# Side-chain replacements in a nanobody against a Nostoc DUF4440 protein

The starting design is a nanobody that sits against the beta strands of a DUF4440 domain-containing protein from Nostoc, using all three CDRs and part of its framework. Every structure and binding effect here comes from computation, not measurement.

Target: MEITLIEQLEERLRQAMLKNDVSTLEELIANDLVFTTHTGELIDKQTDLEAHRSPIQKLVLLQAQQQRVQLYGNTAVVTVKMEVAGTLEGKAFAGIYRYTRVWASQPQENWQVVAGHVSEVL

Starting nanobody: QVQLVESGGGLVQAGGSLRLSCAASGYTDSFYAMGWFRQAPGKEREGVAAMILRSGVLLYADSVKGRFTISRDKGKNTVYLQMDSLKPEDTATYYCAAGNRIRIGSPSDHWGQGTQVTVSS

Here is the predicted structure of the unmutated complex.
């Protein structure tokens, strides 16, 4: 079932982000990714992958809550609330965030993240 | 209304120890995290240590890991920062913070007035 596949892909993505697993991130993220950060900055795939190669961000908690998957043909829209904690540039941080991600199917049923946005939950 | 009051700052020689306390009044379990920030003159306020209240997960800045310990008093609304092996670069005003986010400049955070820590060489 396609919803179950997207849920499994979301879990792979979450684990890869938590572990800075660049190889898995490279597989799951489209070359033309557009991601909007919580400060409104746009970043591309190369910038996102490099952040995980460099120990700029190290997460110790990345816990999903209230995940919802909506399918639209070859596109899936996922929303999820994340409890996040770790270090950024060696400084402690913690917060609650909501992600919206868009997955798109390639011709061979290879789903990748093509867009995303994260906002803080107050 | 939440109020945070820090204490325990002071002057100490390098290699020494201090224990900071943050007493919270009006505190509720609805906060995601509590933590300690510091600001040296002319520098940005930076996150030093944090505790995720529901899970008990502890976070430390790289510069203090292994030297500082954050803890919470059982049965009281008090959070501590044990600071061991202090260095002159740890000199700063230390602030306690509570809220859904523990980071510099967040408008949703509750902040204490700060307590001065000075480490002499």
């Amino acid at each position: 079932m396609e919803i179950t596949l997207i849920e499994q892909l979301e879990e792979r993505l979450r684990q890869a982000m938590l572990k800075n697993d660049v190889s898995t991130l490279e597989e799951l993220i489209a070359n033309d990714l557009v991601f909007t950060t919580h400060t409104g900055e746009l970043i591309d795939k190369q910038t996102d992958l490099e952040a995980h190669r460099s120990p700029i961000q190290k997460l110790v908690l990345l816990q999903a809550q209230q995940q919802r998957v909506q399918l639209y043909g070859n596109t899936a829209v996922v929303t999820v609330k994340m409890e996040v904690a770790g270090t950024l540039e060696g400084k402690a941080f913690a917060g609650i965030y909501r992600y919206t991600r868009v997955w798109a199917s390639q011709p061979q049923e290879n789903w990748q993240v093509v867009a995303g946005h994260v906002s803080e939950v107050l | 209304q939440v109020q945070l009051v820090e204490s325990g700052g002071g002057l100490v020689q390098a290699g020494g120890s201090l224990r900071l306390s943050c007493a919270a009044s009006g505190y509720t379990d609805s906060f995601y995290a509590m933590g300690w920030f510091r600001q040296a003159p002319g520098k940005e306020r930076e996150g030093v240590a944090a505790m995720i209240l529901r899970s008990g997960v502890l976070l430390y800045a790289d510069s203090v890991k292994g030297r500082f310990t954050i803890s919470r008093d059982k049965g009281k609304n008090t959070v501590y920062l044990q600071m061991d092996s202090l260095k002159p670069e740890d000199t700063a005003t230390y602030y306690c913070a509570a809220g859904n986010r523990i980071r510099i400049g967040s408008p949703s955070d509750h902040w204490g007035q700060g307590t001065q820590v000075t480490v002499s060489s």

Numbering is sequential along each chain, not by an antibody scheme. Binder G47, D62 and I102 make backbone-to-backbone hydrogen bonds with target A92, G90 and A94, respectively. In CDR1, Y32 lies against target E83, A94, G95 and I96 and hydrogen bonds to the V84 backbone. In CDR2, I52 and L59 meet target A85, with L59 also reaching target V60. Framework E46 rests against target K91, while R101 and R103 in CDR3 both form salt bridges with target E120.

Each design is compared with the template, meaning the best design so far.

## R to K at position 101

Following this replacement, the target is predicted to be bound better than by the starting design. Lysine keeps the salt bridge to target E120 but gives up arginine's contact with target L122. Its smaller charged group may fit more easily beside the glutamate, although no new contact explains the gain. K101 goes into the template.

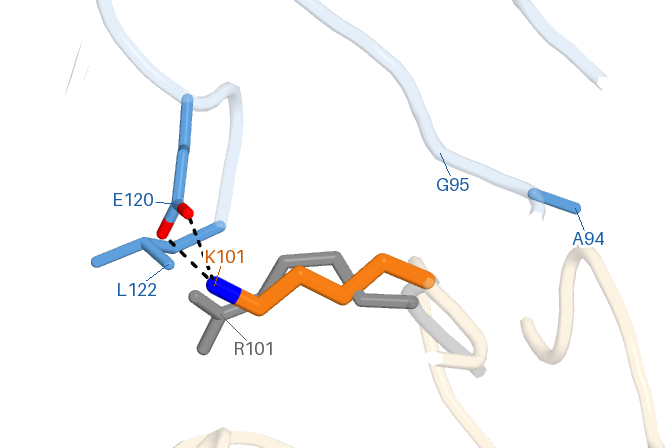
R to K at position 101, with the old side chain gray, the new one orange, and target A94, G95, E120 and L122 blue. The close-ups each come from a single predicted structure, whose polar contacts are dashed; the description keeps to bonds found in a majority of the models.

## L to W at position 59 and N to L at position 100

When introduced together, these replacements severely impair predicted binding. In the template, L59 touches target V60, A85 and G86, and N100 has a backbone hydrogen bond with target I96. The new design cannot be placed reliably on the target. Tryptophan may be too bulky, or leucine may shift the CDR3 backbone. Neither is kept.

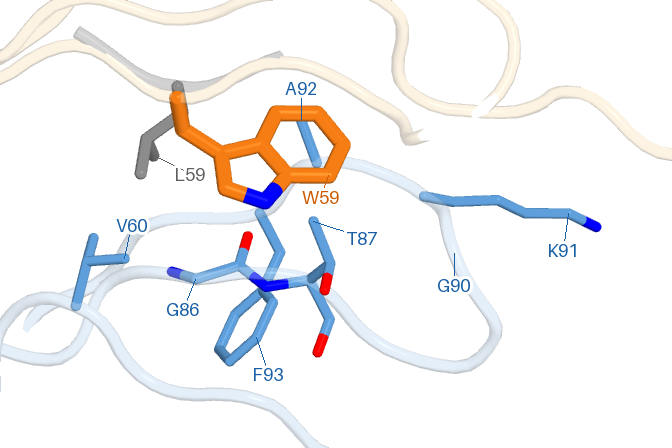
L to W at position 59, overlaid on the template's pose near target V60, G86, T87 and A92.

## Y to H at position 32 and I to K at position 102

The binder bearing this pair is expected to stick far worse than the template, which stays unchanged. Y32 had covered target E83 and A94 through I96, and I102 had paired with the target A94 backbone. No convincing bound arrangement remains. Both replacements add polarity near a largely nonpolar patch, a plausible cause.

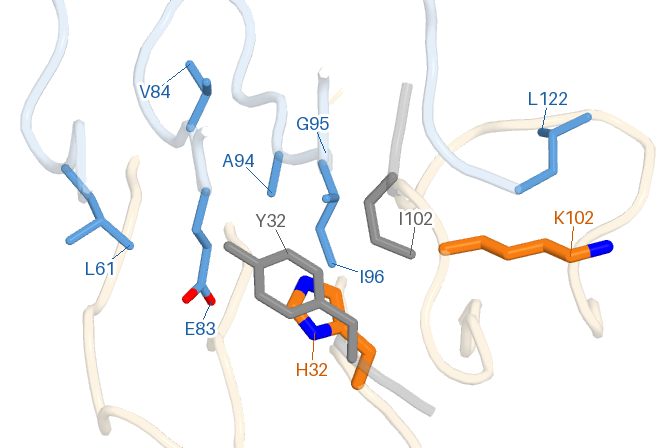
Y to H at position 32 and I to K at position 102, with target E83, A94, G95 and I96.

## Y to H at position 32 and R to M at position 103

Once these are introduced, the nanobody becomes a much weaker binder in the prediction, with no dependable placement. Template R103 forms a salt bridge with target E120 and hydrogen bonds to target H38 and Y97, which methionine cannot reproduce. H32 also appeared in the previous design, however, so the lost charge cannot be singled out. Both are dropped.

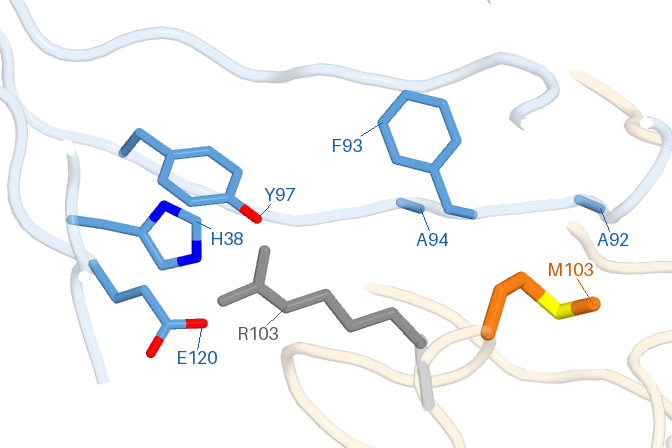
R to M at position 103, with target H38, Y97 and E120.

## Y to V at position 32 and I to A at position 52

With this pair applied, modelled binding is greatly reduced. The template uses Y32 to cover the patch around target G95 and I52 to meet target A85. Shortening both may leave gaps, though the resulting complex is too uncertain to inspect. The template stands.

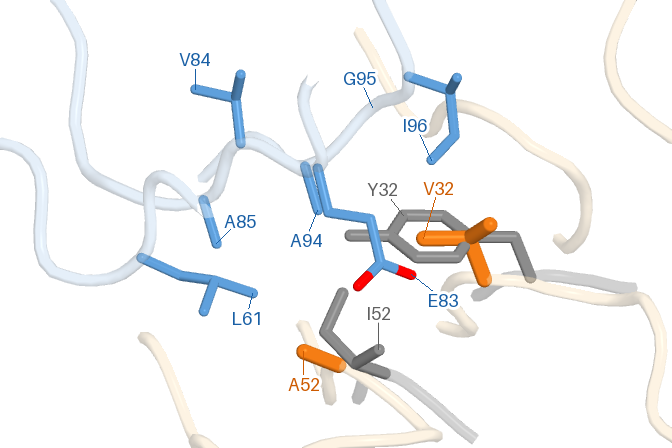
Y to V at position 32 and I to A at position 52, with target L61, E83, A85 and I96.

## Y to L at position 32 and I to F at position 102

Following these replacements, the target is predicted to be bound better than by the template. L32 retains tyrosine's contacts with target E83, A94, G95 and I96, so the patch apparently needs no aromatic ring. F102 keeps the backbone bond to target A94 and adds packing against A92 and A94, whose small side chains plausibly leave room for a flat ring.

Elsewhere, binder E46 gains a salt bridge to target K91, binder I52 reaches target L61, and binder N100 settles against target I96. Both replacements are carried forward.

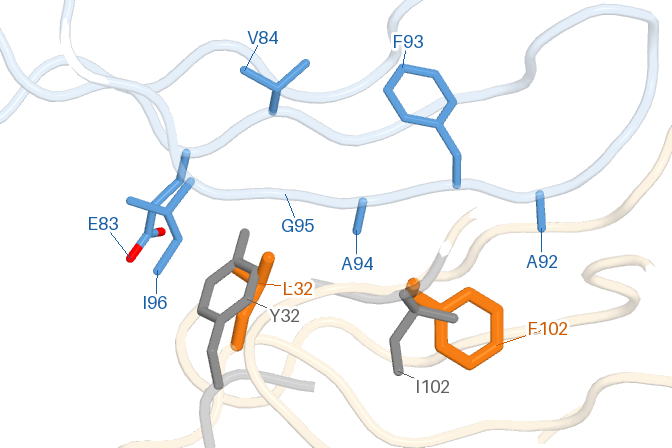
Y to L at position 32 and I to F at position 102, with target E83, A92, A94 and I96.

## K to L at position 101 and R to K at position 103

In this binder, the pair has essentially no effect on computed binding. Template K101 now touches target E120 and L122 without a salt bridge. Leucine keeps those contacts and adds target G95 and Y97, while K103 preserves the bridge to target E120 and hydrogen bonds to target H38.

Binder N100 gains a backbone bond to target I96 and binder S108 meets target L122, but F102 loses target A92. A longer contact list need not mean a better design, and the template is retained.

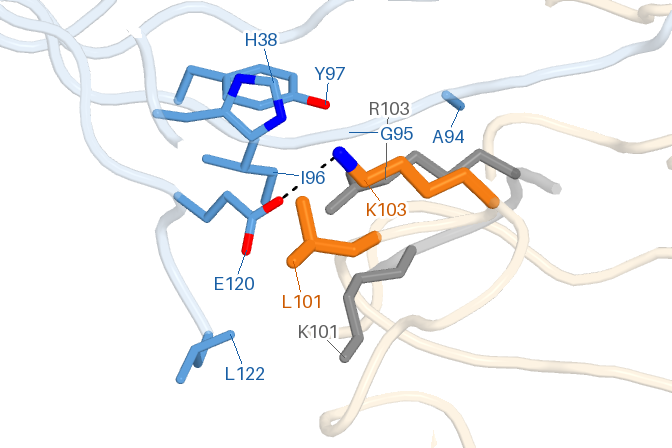
K to L at position 101 and R to K at position 103, with target H38, Y97, E120 and L122.

## A to P at position 33 and S to R at position 106

The binder carrying these is predicted to stick far worse than the template and finds no well-defined position. A33 had only grazed target A94, and S106 had no lasting target contact, so direct contacts explain little. Proline might distort the backbone beside binder L32, or arginine might disturb CDR3. Neither is adopted.

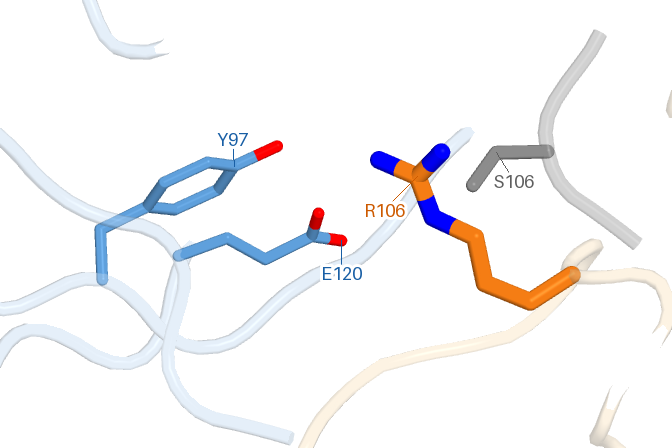
S to R at position 106, overlaid on the template's pose with target Y97 and E120.

## L to P at position 32 and R to K at position 103

Once this pair is in, the nanobody is expected to be a far weaker binder. Template L32 covers the patch around target G95 and R103 pairs with target E120, but the new design has no trustworthy fit. Because K103 was tolerated alongside L101, proline is the likelier culprit: it lacks leucine's reach and constrains the backbone. The template is unchanged.

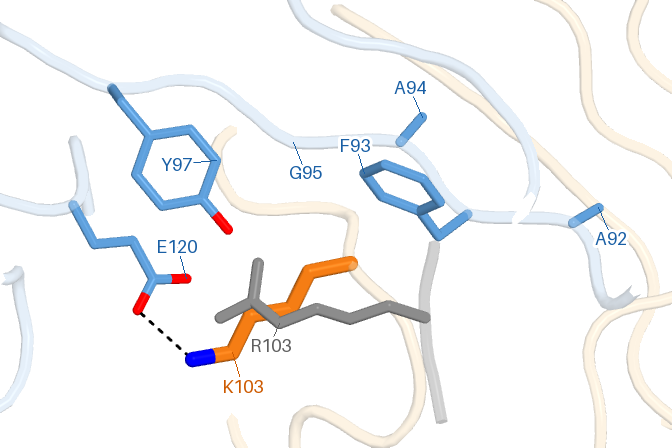
R to K at position 103, with target F93, Y97 and E120.

## F to I at position 102

With this reversion applied, predicted binding is reduced. Isoleucine retains both the backbone bond and the packing at target A94, but does not reach target A92. This single replacement isolates a benefit of phenylalanine, possibly its broader nonpolar surface. F102 stays.

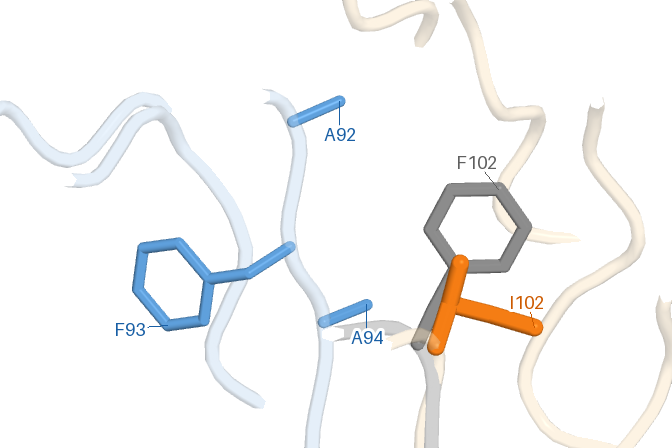
F to I at position 102, with target A92, F93 and A94.

## K to Q at position 101 and P to E at position 107

After these replacements, the target is expected to be held better than by the template. Where lysine touched target E120 and L122, glutamine touches G95 and E120 and hydrogen bonds to the target backbone at I96 and V121. An amide can both donate and accept hydrogen bonds, which suits exposed backbone groups.

Binder N100 gains its backbone bond to target I96, while F102 loses target A92. Position 107 makes no persistent contact before or after, but removing proline could alter the loop, so the credit cannot be divided. Both enter the template.

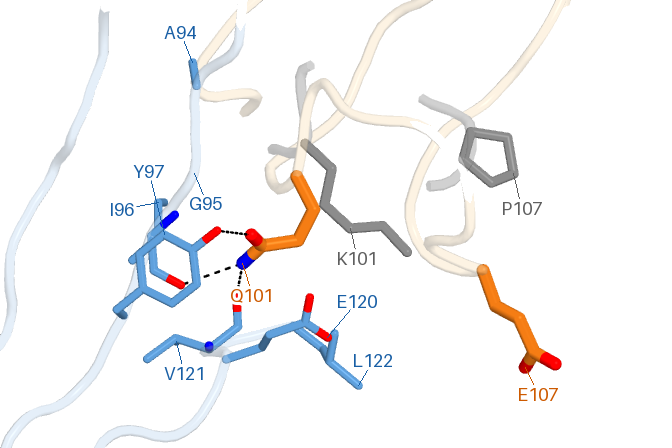
K to Q at position 101 and P to E at position 107, with target G95, I96, E120 and V121.

## V to L at position 57 and I to P at position 104

Introduced into the template, this pair improves modelled binding. V57 only brushed target V60, and L57 brushes V60 and L61. Position 104 has no stable contact either way, and binder L59 loses target G86. The contacts do not explain the gain, though proline might steady CDR3 in a useful shape. Both are carried forward.

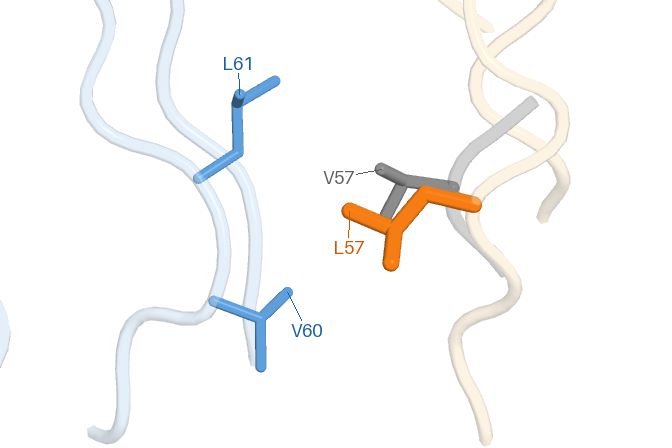
V to L at position 57, with target V60 and L61.

## N to V at position 100 and F to D at position 102

The binder bearing these is computed to stick much worse than the template, with no credible docked arrangement. N100 and F102 had supplied packing and backbone bonds at target I96 and A94, respectively. Aspartate puts a charge where a ring met alanine, and branched valine may alter the backbone pairing. Both are discarded.

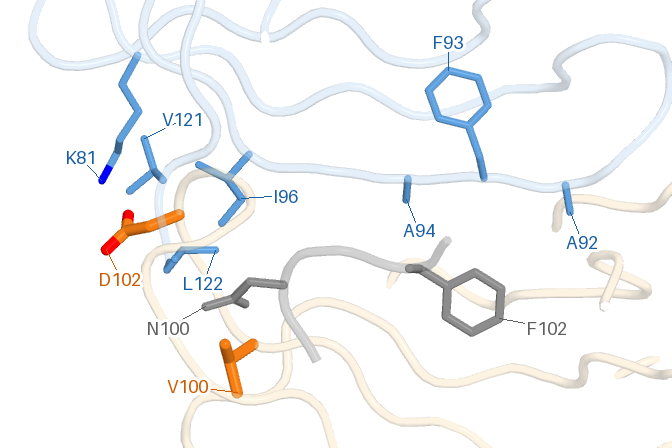
N to V at position 100 and F to D at position 102, overlaid on the template's pose near target A92, A94 and I96.

## L to F at position 57 and L to R at position 59

Once these are made, the nanobody becomes a far weaker predicted binder whose placement is unresolved. L57 had lightly touched target V60 and L61, and L59 had rested on target A85. As with tryptophan earlier, arginine may be too large for position 59, though neither was tried alone. The template keeps both leucines.

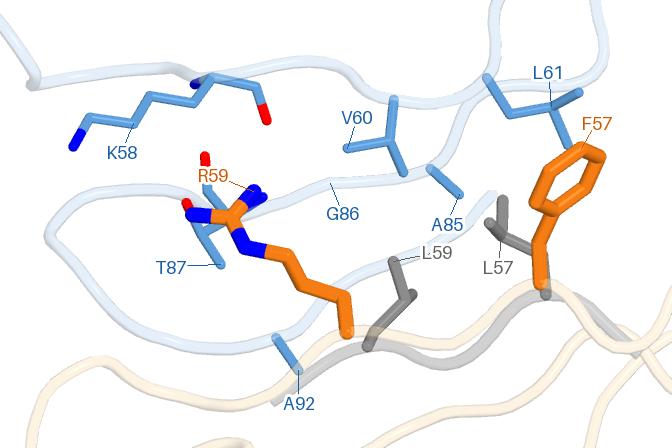
L to F at position 57 and L to R at position 59, overlaid on the template's pose near target V60, L61 and A85.

## I to V at position 52 and Q to F at position 101

With these applied, binding is expected to fall. V52 keeps target L61 but loses A85. F101 spreads over target G95 through Y97 and E120 through L122, and binder F102 gains target A92 and F93, but glutamine's hydrogen bonds to target I96 and V121 disappear. The extra packing apparently fails to repay one or both losses, so the template stands.

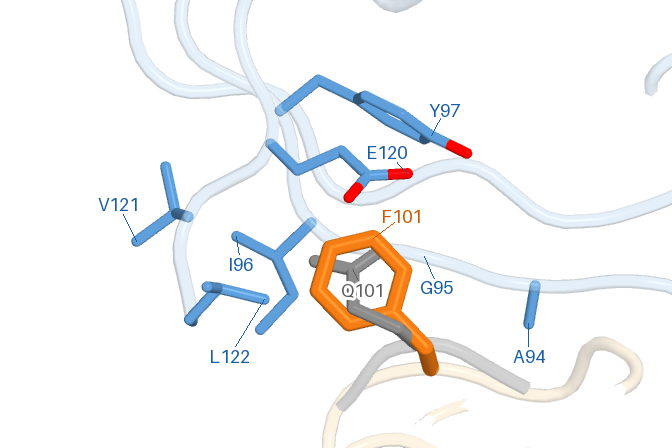
Q to F at position 101, with target I96, Y97, E120, V121 and L122.

## L to M at position 57

Following this replacement, the target is predicted to be bound about as well as by the template. Methionine makes fuller contact with target L61, where leucine only skimmed V60 and L61. This peripheral position seems to accept either, and L57 stays.

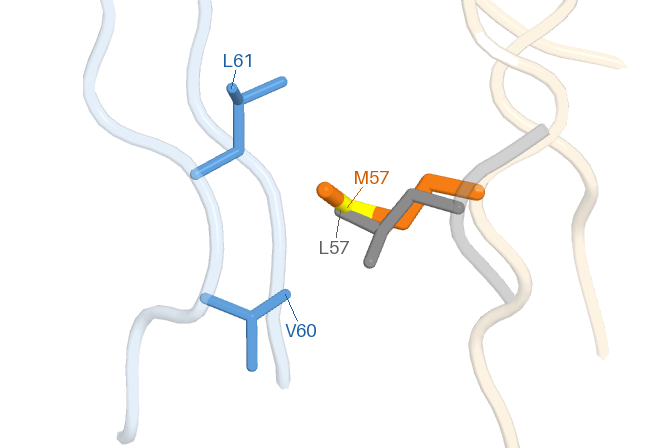
L to M at position 57, with target V60 and L61.

## The final design and what this target wants

The best design is the template formed by adding L57 and P104. It also carries L32, Q101, F102 and E107, and is predicted to bind far better than the start, with a confidently modelled interface.

Final nanobody: QVQLVESGGGLVQAGGSLRLSCAASGYTDSFLAMGWFRQAPGKEREGVAAMILRSGLLLYADSVKGRFTISRDKGKNTVYLQMDSLKPEDTATYYCAAGNQFRPGSESDHWGQGTQVTVSS

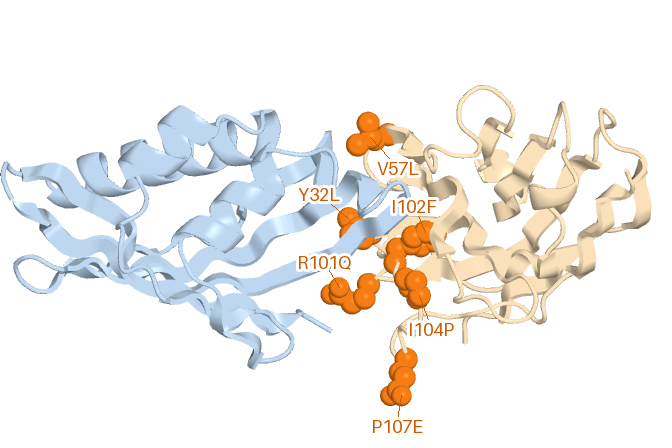
The whole final complex, with the target pale blue, the binder pale orange, and side chains that differ from the start as orange spheres.

The predictions favor a binder that follows the target's exposed backbone, with binder D62, G47, F102 and N100 bonding to target G90, A92, A94 and I96, respectively. Around those bonds they favor nonpolar cover: leucine at 32 over the patch at target G95, phenylalanine over isoleucine at 102, and medium aliphatic side chains at 52 and 59 against target A85.

At binder position 101, the favored design has a glutamine bonding to the target backbone. Complementary charges complete the interface, with binder E46, R54 and R103 meeting target K91, E83 and E120, and lysine appears tolerable at 103. Binder L57, P104 and E107 make little or no contact, and their separate contributions are unknown.

The predictions disfavor designs with histidine, valine or proline at 32, a charge at 102, large residues at 59, smaller ones at 52, or P33 with R106. Each was tried as part of a pair, so treat these as cautions, not as established effects of single residues.